# Nanobody recognition of an Activator of Hsp90 ATPase homologue 1/2-like domain

A tyrosine projects from a helix of the target, and residues from two loops of a nanobody gather around its ring. The target is an Activator of Hsp90 ATPase homologue 1/2-like C-terminal domain-containing protein from Stappiaceae. All structures and binding effects described here are computed, and none is measured.

Target sequence: MSAVQIDLAKECQAPAEHLWDILVSPRLWWGEGVVLDPVSGGRFFEPWKDAAGEHHTHGRVLEIQAPNFLLLKWWDEGWSFETEVSFQISALKAGSHIRLVHSGWQAAPEAEQRDLIAAHRQGWSYHLENLVTFAGKN

Starting nanobody: QWQLVESGGGLVQAGGSLRLSCTASGFTVSDYIIGWYRQTAGNEREWVAFIIPIGSTNYADSVKGRFTISRDNAKNTVYLQMNSLKPEDTAVYYCAAMDVLHAYQKHWGQGTPVTVSS

Modelled complex:
């Protein structure tokens, strides 16, 4: 039921504008080959590997309101469906807050949904922690 | 080209210890999630522990406090130190490598059998 969507939040010691600058520069916190063009219609691209070879994840900026909101269309090569990932940043008295929502999993084959969601929830938790830690130190 | 080779399994008395090794070739272990799983006959593989690229670890409730996962990057190897072993720990132990966001695709080793006798 409510497990159809990933919804994670973390606090960051950096101000919202700084966290935003790091967020839209994924080479800094995610990986050298990860690309994001932070404009409406801009491209997202993530290369990754397993034993079968190299794979690609693609996305498209659907909406962007710096320094607070980014919405991406998101899909792996070979998927018959697409999903959406949103990032929402807000200022706190000291630091900032970021919320990630990854939705649209109901379009995936039903038999695959649980595993896809669990894997992406785990991976996003790792990436969000890296993001807020990097931004807070740099 | 990716290979994971487990070793260190064997027969041990209850209460004893074993250290399993998982040595990788074709990729760098610190770039991936490396997990240990175990399997008894007729059952699906059960998650035991994992270590993620930045070094954090997680454990199944059934092994917390008894098992420790660690990584030696110079040897491209991940270890599972198993202490206070019980007969129910008897299984074939497998390591797996998986990408951080794409853990639904796992690369498995061949497995190493562990038997804990009473």
């Amino acid at each position: 039921m409510s497990a159809v969507q990933i919804d994670l939040a973390k606090e960051c010691q950096a101000p919202a504008e700084h966290l935003w600058d790091i967020l839209v520069s994924p080479r800094l916190w995610w990986g050298e080959g990860v690309v994001l063009d932070p404009v409406s219609g801009g491209r997202f691209f993530e290369p990754w590997k397993d034993a079968a070879g190299e794979h690609h994840t693609h996305g498209r900026v659907l909406e962007i309101q710096a320094p607070n909101f980014l919405l991406l269309k998101w899909w792996d090569e070979g998927w018959s469906f697409e999903t959406e990932v949103s990032f929402q940043i807000s200022a706190l008295k000291a630091g900032s807050h970021i919320r990630l929502v990854h939705s649209g999993w109901q379009a995936a084959p039903e038999a695959e949904q649980r595993d896809l969601i669990a894997a992406h929830r785990q991976g996003w938790s790792y990436h969000l922690e890296n993001l807020v830690t990097f931004a807070g130190k740099n | 080209q990716w290979q994971l080779v487990e070793s260190g399994g064997g027969l041990v008395q209850a209460g004893g210890s074993l250290r399993l090794s998982c040595t990788a070739s074709g990729f760098t272990v610190s770039d991936y999630i490396i997990g240990w799983y175990r399997q008894t006959a007729g059952n699906e593989r059960e998650w035991v522990a994992f270590i993620i690229p930045i070094g954090s670890t997680n454990y199944a409730d059934s092994v917390k406090g008894r098992f420790t996962i660690s990584r030696d990057n110079a040897k491209n190897t991940v270890y599972l130190q198993m202490n206070s072993l019980k007969p129910e720990d008897t299984a074939v132990y497998y390591c797996a490598a998986m990408d951080v966001l794409h853990a639904y695709q796992k690369h498995w080793g061949q497995g190493t059998p562990v038997t804990v006798s009473s």

Numbering is sequential along each chain and follows no antibody scheme. The tyrosine is target Tyr126, met by Ile52, Pro53 and Ile54 of the binder's CDR2 and by Val100 of its CDR3. Further along CDR3, Leu101 lies among the target's aromatic side chains, and His102 reaches its strands. Each variant adds one mutation to the reference, the best design so far, which is initially the starting nanobody.

## Ile54Phe

Ile54Phe, in CDR2, is predicted to destabilize the complex. The isoleucine rests against target Tyr126, whereas the phenylalanine variant cannot be placed with confidence. The larger, rigid ring may fit poorly beside the helix, but no reliable contacts confirm this. The reference keeps Ile54.

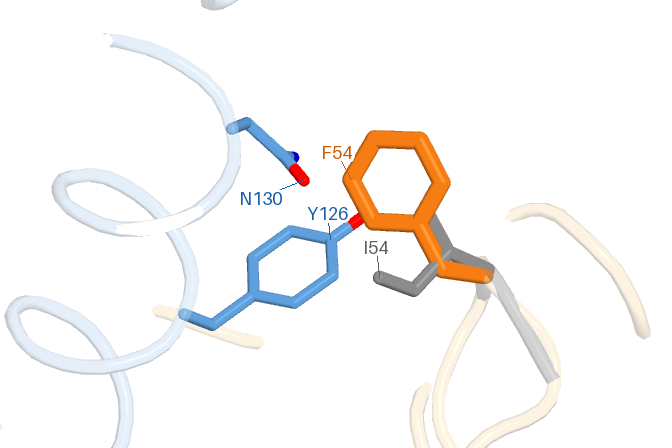
Ile54Phe is laid onto the reference pose, with the old side chain gray, the new one orange, and target Tyr126 and Asn130 blue. In every panel, a dashed line is a polar contact in that particular model; a bond that most other predictions lack is treated as absent in the text.

## Ile52Asp

The Ile52Asp variant outperforms the reference in silico by a wide margin. Both side chains touch target Tyr126 from CDR2, and elsewhere binder Val100 loses its contact with target Gly123, so the contacts do not explain the gain. Perhaps the position is poorly suited to isoleucine, which is hydrophobic and branches close to the backbone. This variant becomes the reference.

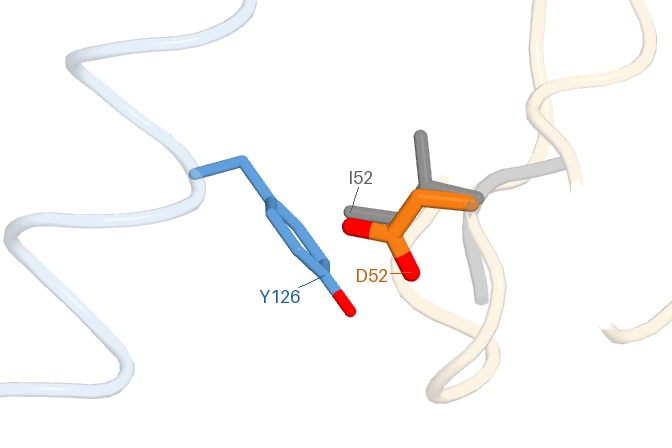
Ile52Asp is shown beside target Tyr126.

## His102Phe

Predicted affinity is far lower with His102Phe. In the reference, this CDR3 histidine lies against Glu46 and Trp48 on a target strand and forms hydrogen bonds to both. Phenylalanine is also aromatic but has no ring nitrogens to make such bonds. That is a plausible cause, although the variant yields no dependable pose. His102 stays.

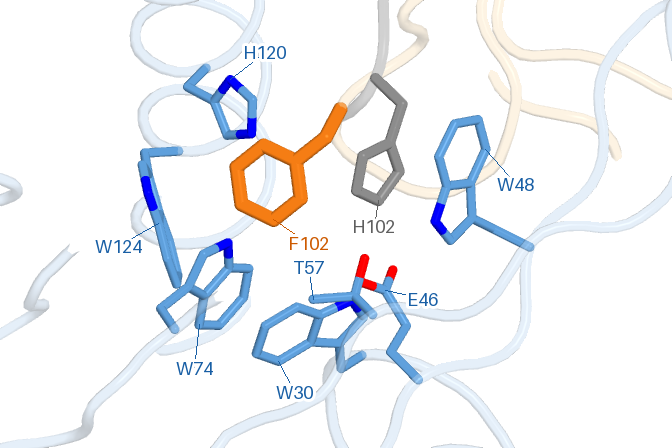
His102Phe is shown among target residues including Glu46, Trp48 and Trp74.

## Ile54Arg

Ile54Arg is computed to be favorable. Where isoleucine touches only target Tyr126, arginine keeps that contact, extends to Glu129, and forms hydrogen bonds with Asn130 and the Tyr126 backbone. Its flexible stem and polar tip seem to suit this stretch of helix, and its positive charge may complement the glutamate. Arg54 joins Asp52 in the reference.

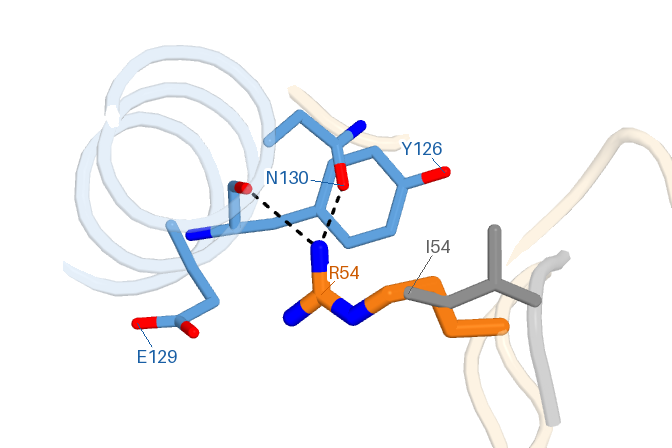
Ile54Arg is shown with target Tyr126, Glu129 and Asn130.

## His102Tyr

His102Tyr is predicted to destabilize the complex severely. Histidine bonds to target Glu46 and Trp48, but the tyrosine variant's pose is too uncertain for contacts to be assigned. Tyrosine can form hydrogen bonds, yet its hydroxyl lies farther from the backbone than histidine's nitrogens, probably too far out to serve the same partners. The reference is unchanged.

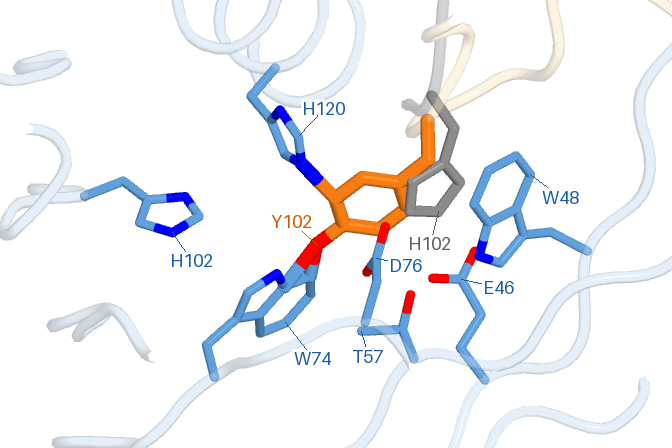
His102Tyr is shown with target residues including Glu46, Trp48, Thr57 and Asp76.

## Asp99Ala

With Asp99Ala, in CDR3, predicted affinity is higher. The aspartate touches target Trp48 but holds its negative charge close to that of target Glu46. Alanine retains the tryptophan contact and presumably relieves the repulsion. Binder Tyr32 also gains a hydrogen bond to the backbone of target Lys49, which may contribute. Ala99 is carried forward.

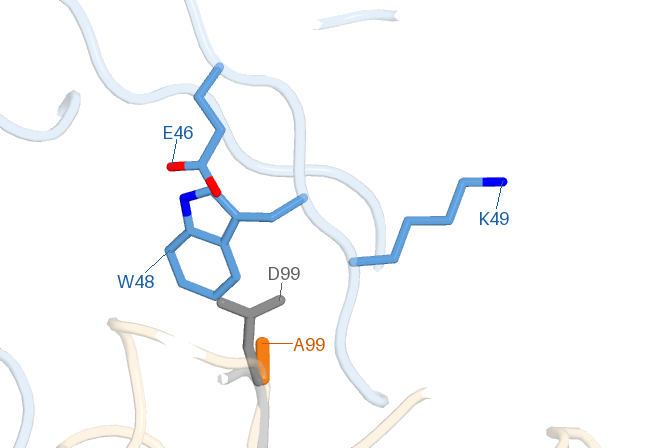
Asp99Ala is shown near target Glu46, Trp48 and Lys49.

## Arg54Tyr

Arg54Tyr underperforms badly in silico. Like arginine, tyrosine touches target Tyr126 and forms a hydrogen bond to Asn130, but it lies against Asn130 and no longer contacts Glu129. Binder His102 also loses its close packing with target Glu46. Taken with the phenylalanine variant, this suggests that a rigid ring suits position 54 less well than a flexible, positive side chain. Arg54 is retained.

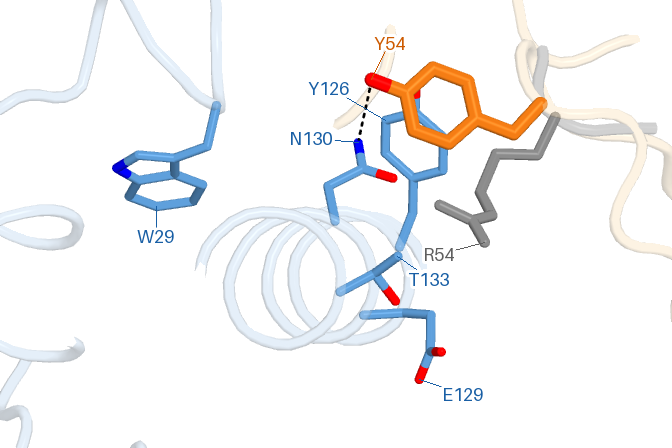
Arg54Tyr is shown with target residues including Tyr126, Glu129 and Asn130.

## Pro53Thr

The CDR2 mutation Pro53Thr is computed to be strongly unfavorable. Proline's packing against target Tyr126 gives way to a threonine hydrogen bond with the same residue. Meanwhile binder Ile33, Asp52 and Ala99 lose their contacts with target Gln122, Tyr126 and Trp48, respectively. Proline restricts the backbone, so these scattered losses suggest that it holds a loop shape on which other contacts depend. The reference keeps Pro53.

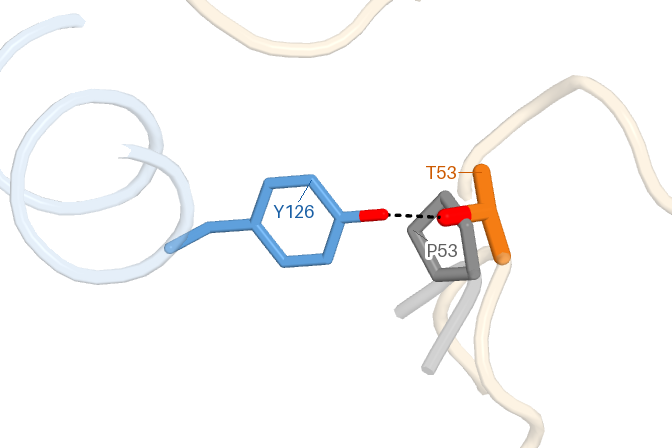
Pro53Thr is shown next to target Tyr126.

## Asp52Tyr

Asp52Tyr is predicted to stabilize the complex. Aspartate touches only target Tyr126, while tyrosine also reaches Gln122, one helical turn away, and forms a hydrogen bond with it. Binder Arg54 gains a backbone hydrogen bond with Tyr126 and trades its bond to target Asn130 for a packing contact, and binder Ala99 loses touch with target Trp48. Bridging the two helix residues plausibly outweighs these losses. The reference now carries Tyr52, Arg54 and Ala99.

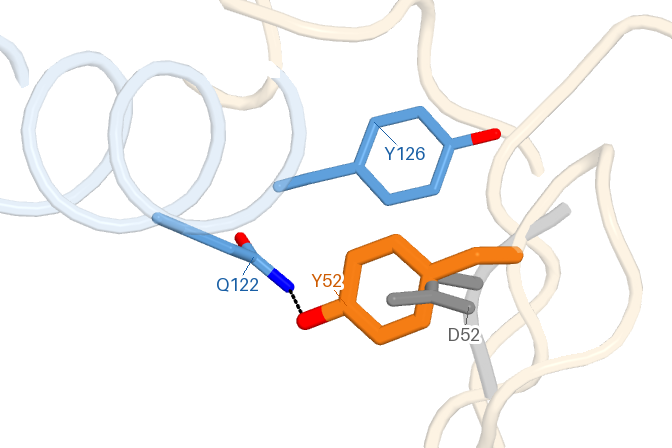
Asp52Tyr is shown with target Gln122 and Tyr126.

## Leu101Met

Leu101Met leaves predicted affinity essentially unchanged. Both CDR3 side chains occupy the target pocket formed by Trp30, Trp74, His120, Gly123, Trp124 and His127. This largely aromatic enclosure appears to accept either a branched or a linear hydrophobic chain of about this volume. With no gain from methionine, Leu101 remains.

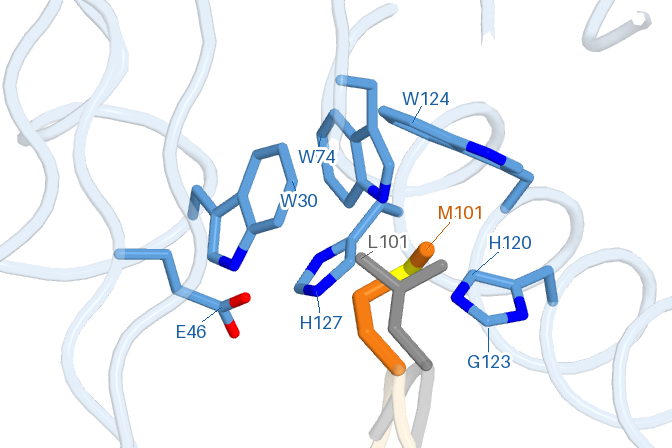
Leu101Met is shown among target residues including Trp30, Trp74, His120, Trp124 and His127.

## Tyr32Asp

In CDR1, Tyr32Asp is computed to be highly unfavorable. The tyrosine forms a hydrogen bond to the backbone of target Lys49, whereas aspartate makes no lasting contact with the target. It is probably too short to span the gap, and its carboxylate cannot donate a hydrogen bond as a hydroxyl can. Binder Ala99 regains its contact with target Trp48 without making up the loss, and Tyr32 is kept.

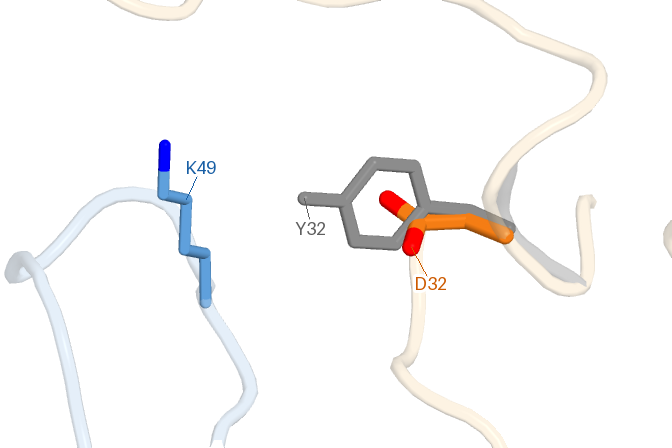
Tyr32Asp is shown with target Lys49.

## Phe50Trp

Predicted affinity is lower for Phe50Trp. Either ring at this CDR2 position lies against target Gln122, so the contacts offer no explanation. The bulkier indole may be harder to accommodate, and it finds no new partner in return. Phe50 stays in the reference.

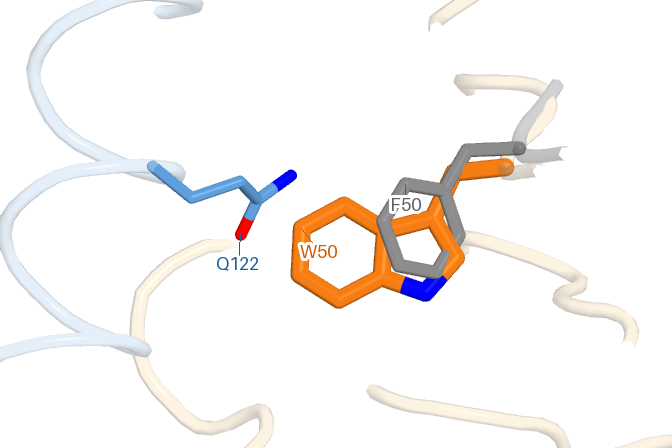
Phe50Trp is shown beside target Gln122.

## Phe50Tyr

Phe50Tyr is computed to be roughly neutral. Tyrosine preserves the contact with target Gln122, and its hydroxyl adds no hydrogen bond to the target. Elsewhere, binder Ala99 picks up target Trp48, while binder His102 ceases to pack against target Glu46. The position seems to tolerate a single ring, with or without a hydroxyl, better than tryptophan's fused pair. The mutation is not carried forward.

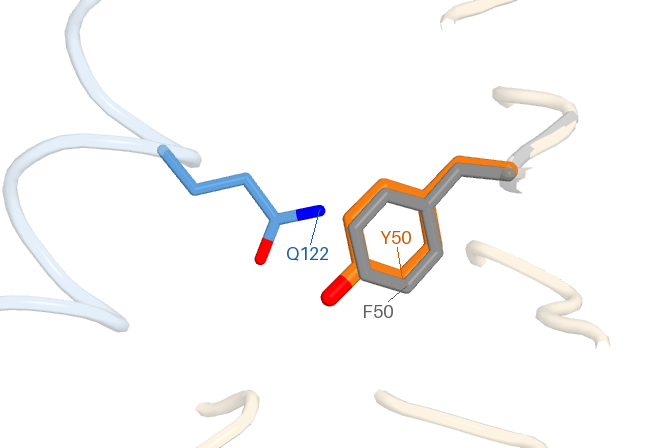
Phe50Tyr is shown beside target Gln122.

## His102Tyr with Tyr52 and Ala99 present

On the current reference, His102Tyr again underperforms heavily in silico. This time the tyrosine can be placed: it touches target Trp48 and Asp76 and forms a hydrogen bond to Thr57, while binder Ala99 regains contact with Trp48. Histidine's bonds to target Glu46 and Trp48 are gone, which supports the inference that these particular partners matter and another hydrogen bond cannot replace them. His102 is retained.

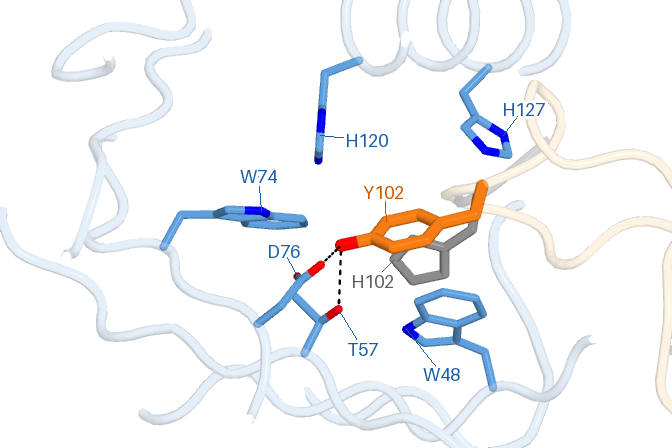
His102Tyr is shown with the reference binder laid onto the variant's pose, near target residues including Trp48, Thr57 and Asp76.

## Tyr52Thr

Tyr52Thr is predicted to destabilize the complex. Threonine still touches target Tyr126 but loses both the packing and the hydrogen bond with Gln122. Binder Arg54 recovers its bond to target Asn130 and gives up the backbone bond with Tyr126. Shorter reach is a likely cause, and threonine also shares the branching near the backbone of the starting isoleucine. Tyr52 stays.

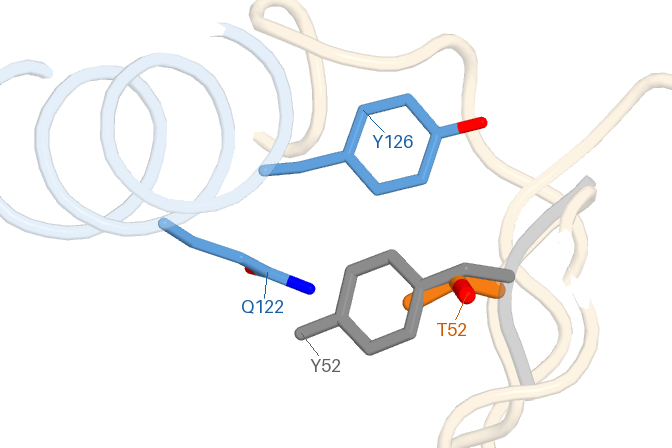
Tyr52Thr is shown with target Gln122 and Tyr126.

## Ile52Tyr + Ile54Arg + Asp99Ala

The best design of the series is Ile52Tyr + Ile54Arg + Asp99Ala. Its predicted affinity is far higher than that of the starting nanobody, and its interface is modelled with confidence.

Final nanobody: QWQLVESGGGLVQAGGSLRLSCTASGFTVSDYIIGWYRQTAGNEREWVAFIYPRGSTNYADSVKGRFTISRDNAKNTVYLQMNSLKPEDTAVYYCAAMAVLHAYQKHWGQGTPVTVSS

Several positions that no variant tests also contact the target. Binder Tyr104 bonds to target Asp76 and lies along the helix, framework Trp2 rests against target Lys49, Asp50 and Ala51, and framework Glu44 forms a salt bridge with target Arg114.

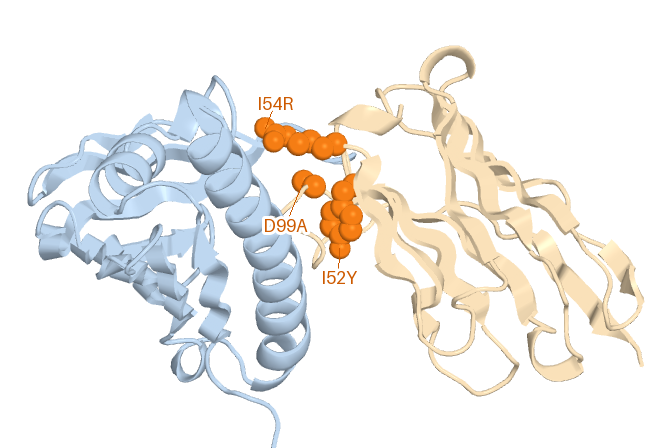
The whole final complex is shown with the target pale blue, the binder pale orange, and the side chains that differ from the start as orange spheres.

## What this target wants from a binder

Along the target helix from Gln122 to Asn130, the predictions favor a CDR2 that combines packing with hydrogen bonds. That means phenylalanine or tyrosine at binder position 50, a tyrosine spanning target Gln122 and Tyr126 at 52, proline at 53, and a long, flexible arginine at 54.

In CDR3, they favor a small, uncharged residue at 99, leucine or methionine at 101 to fill the aromatic pocket, and histidine at 102 to bond with target Glu46 and Trp48. In CDR1, they favor a tyrosine at 32 that reaches the target backbone.

They argue against a negative charge beside target Glu46, aspartate at binder position 32, tryptophan at 50, isoleucine or threonine at 52, and phenylalanine or tyrosine at 54 or 102. A new hydrogen bond alone is a poor guide: Thr53 and Tyr102 can each make one, yet both displace existing contacts and give much lower predicted affinity.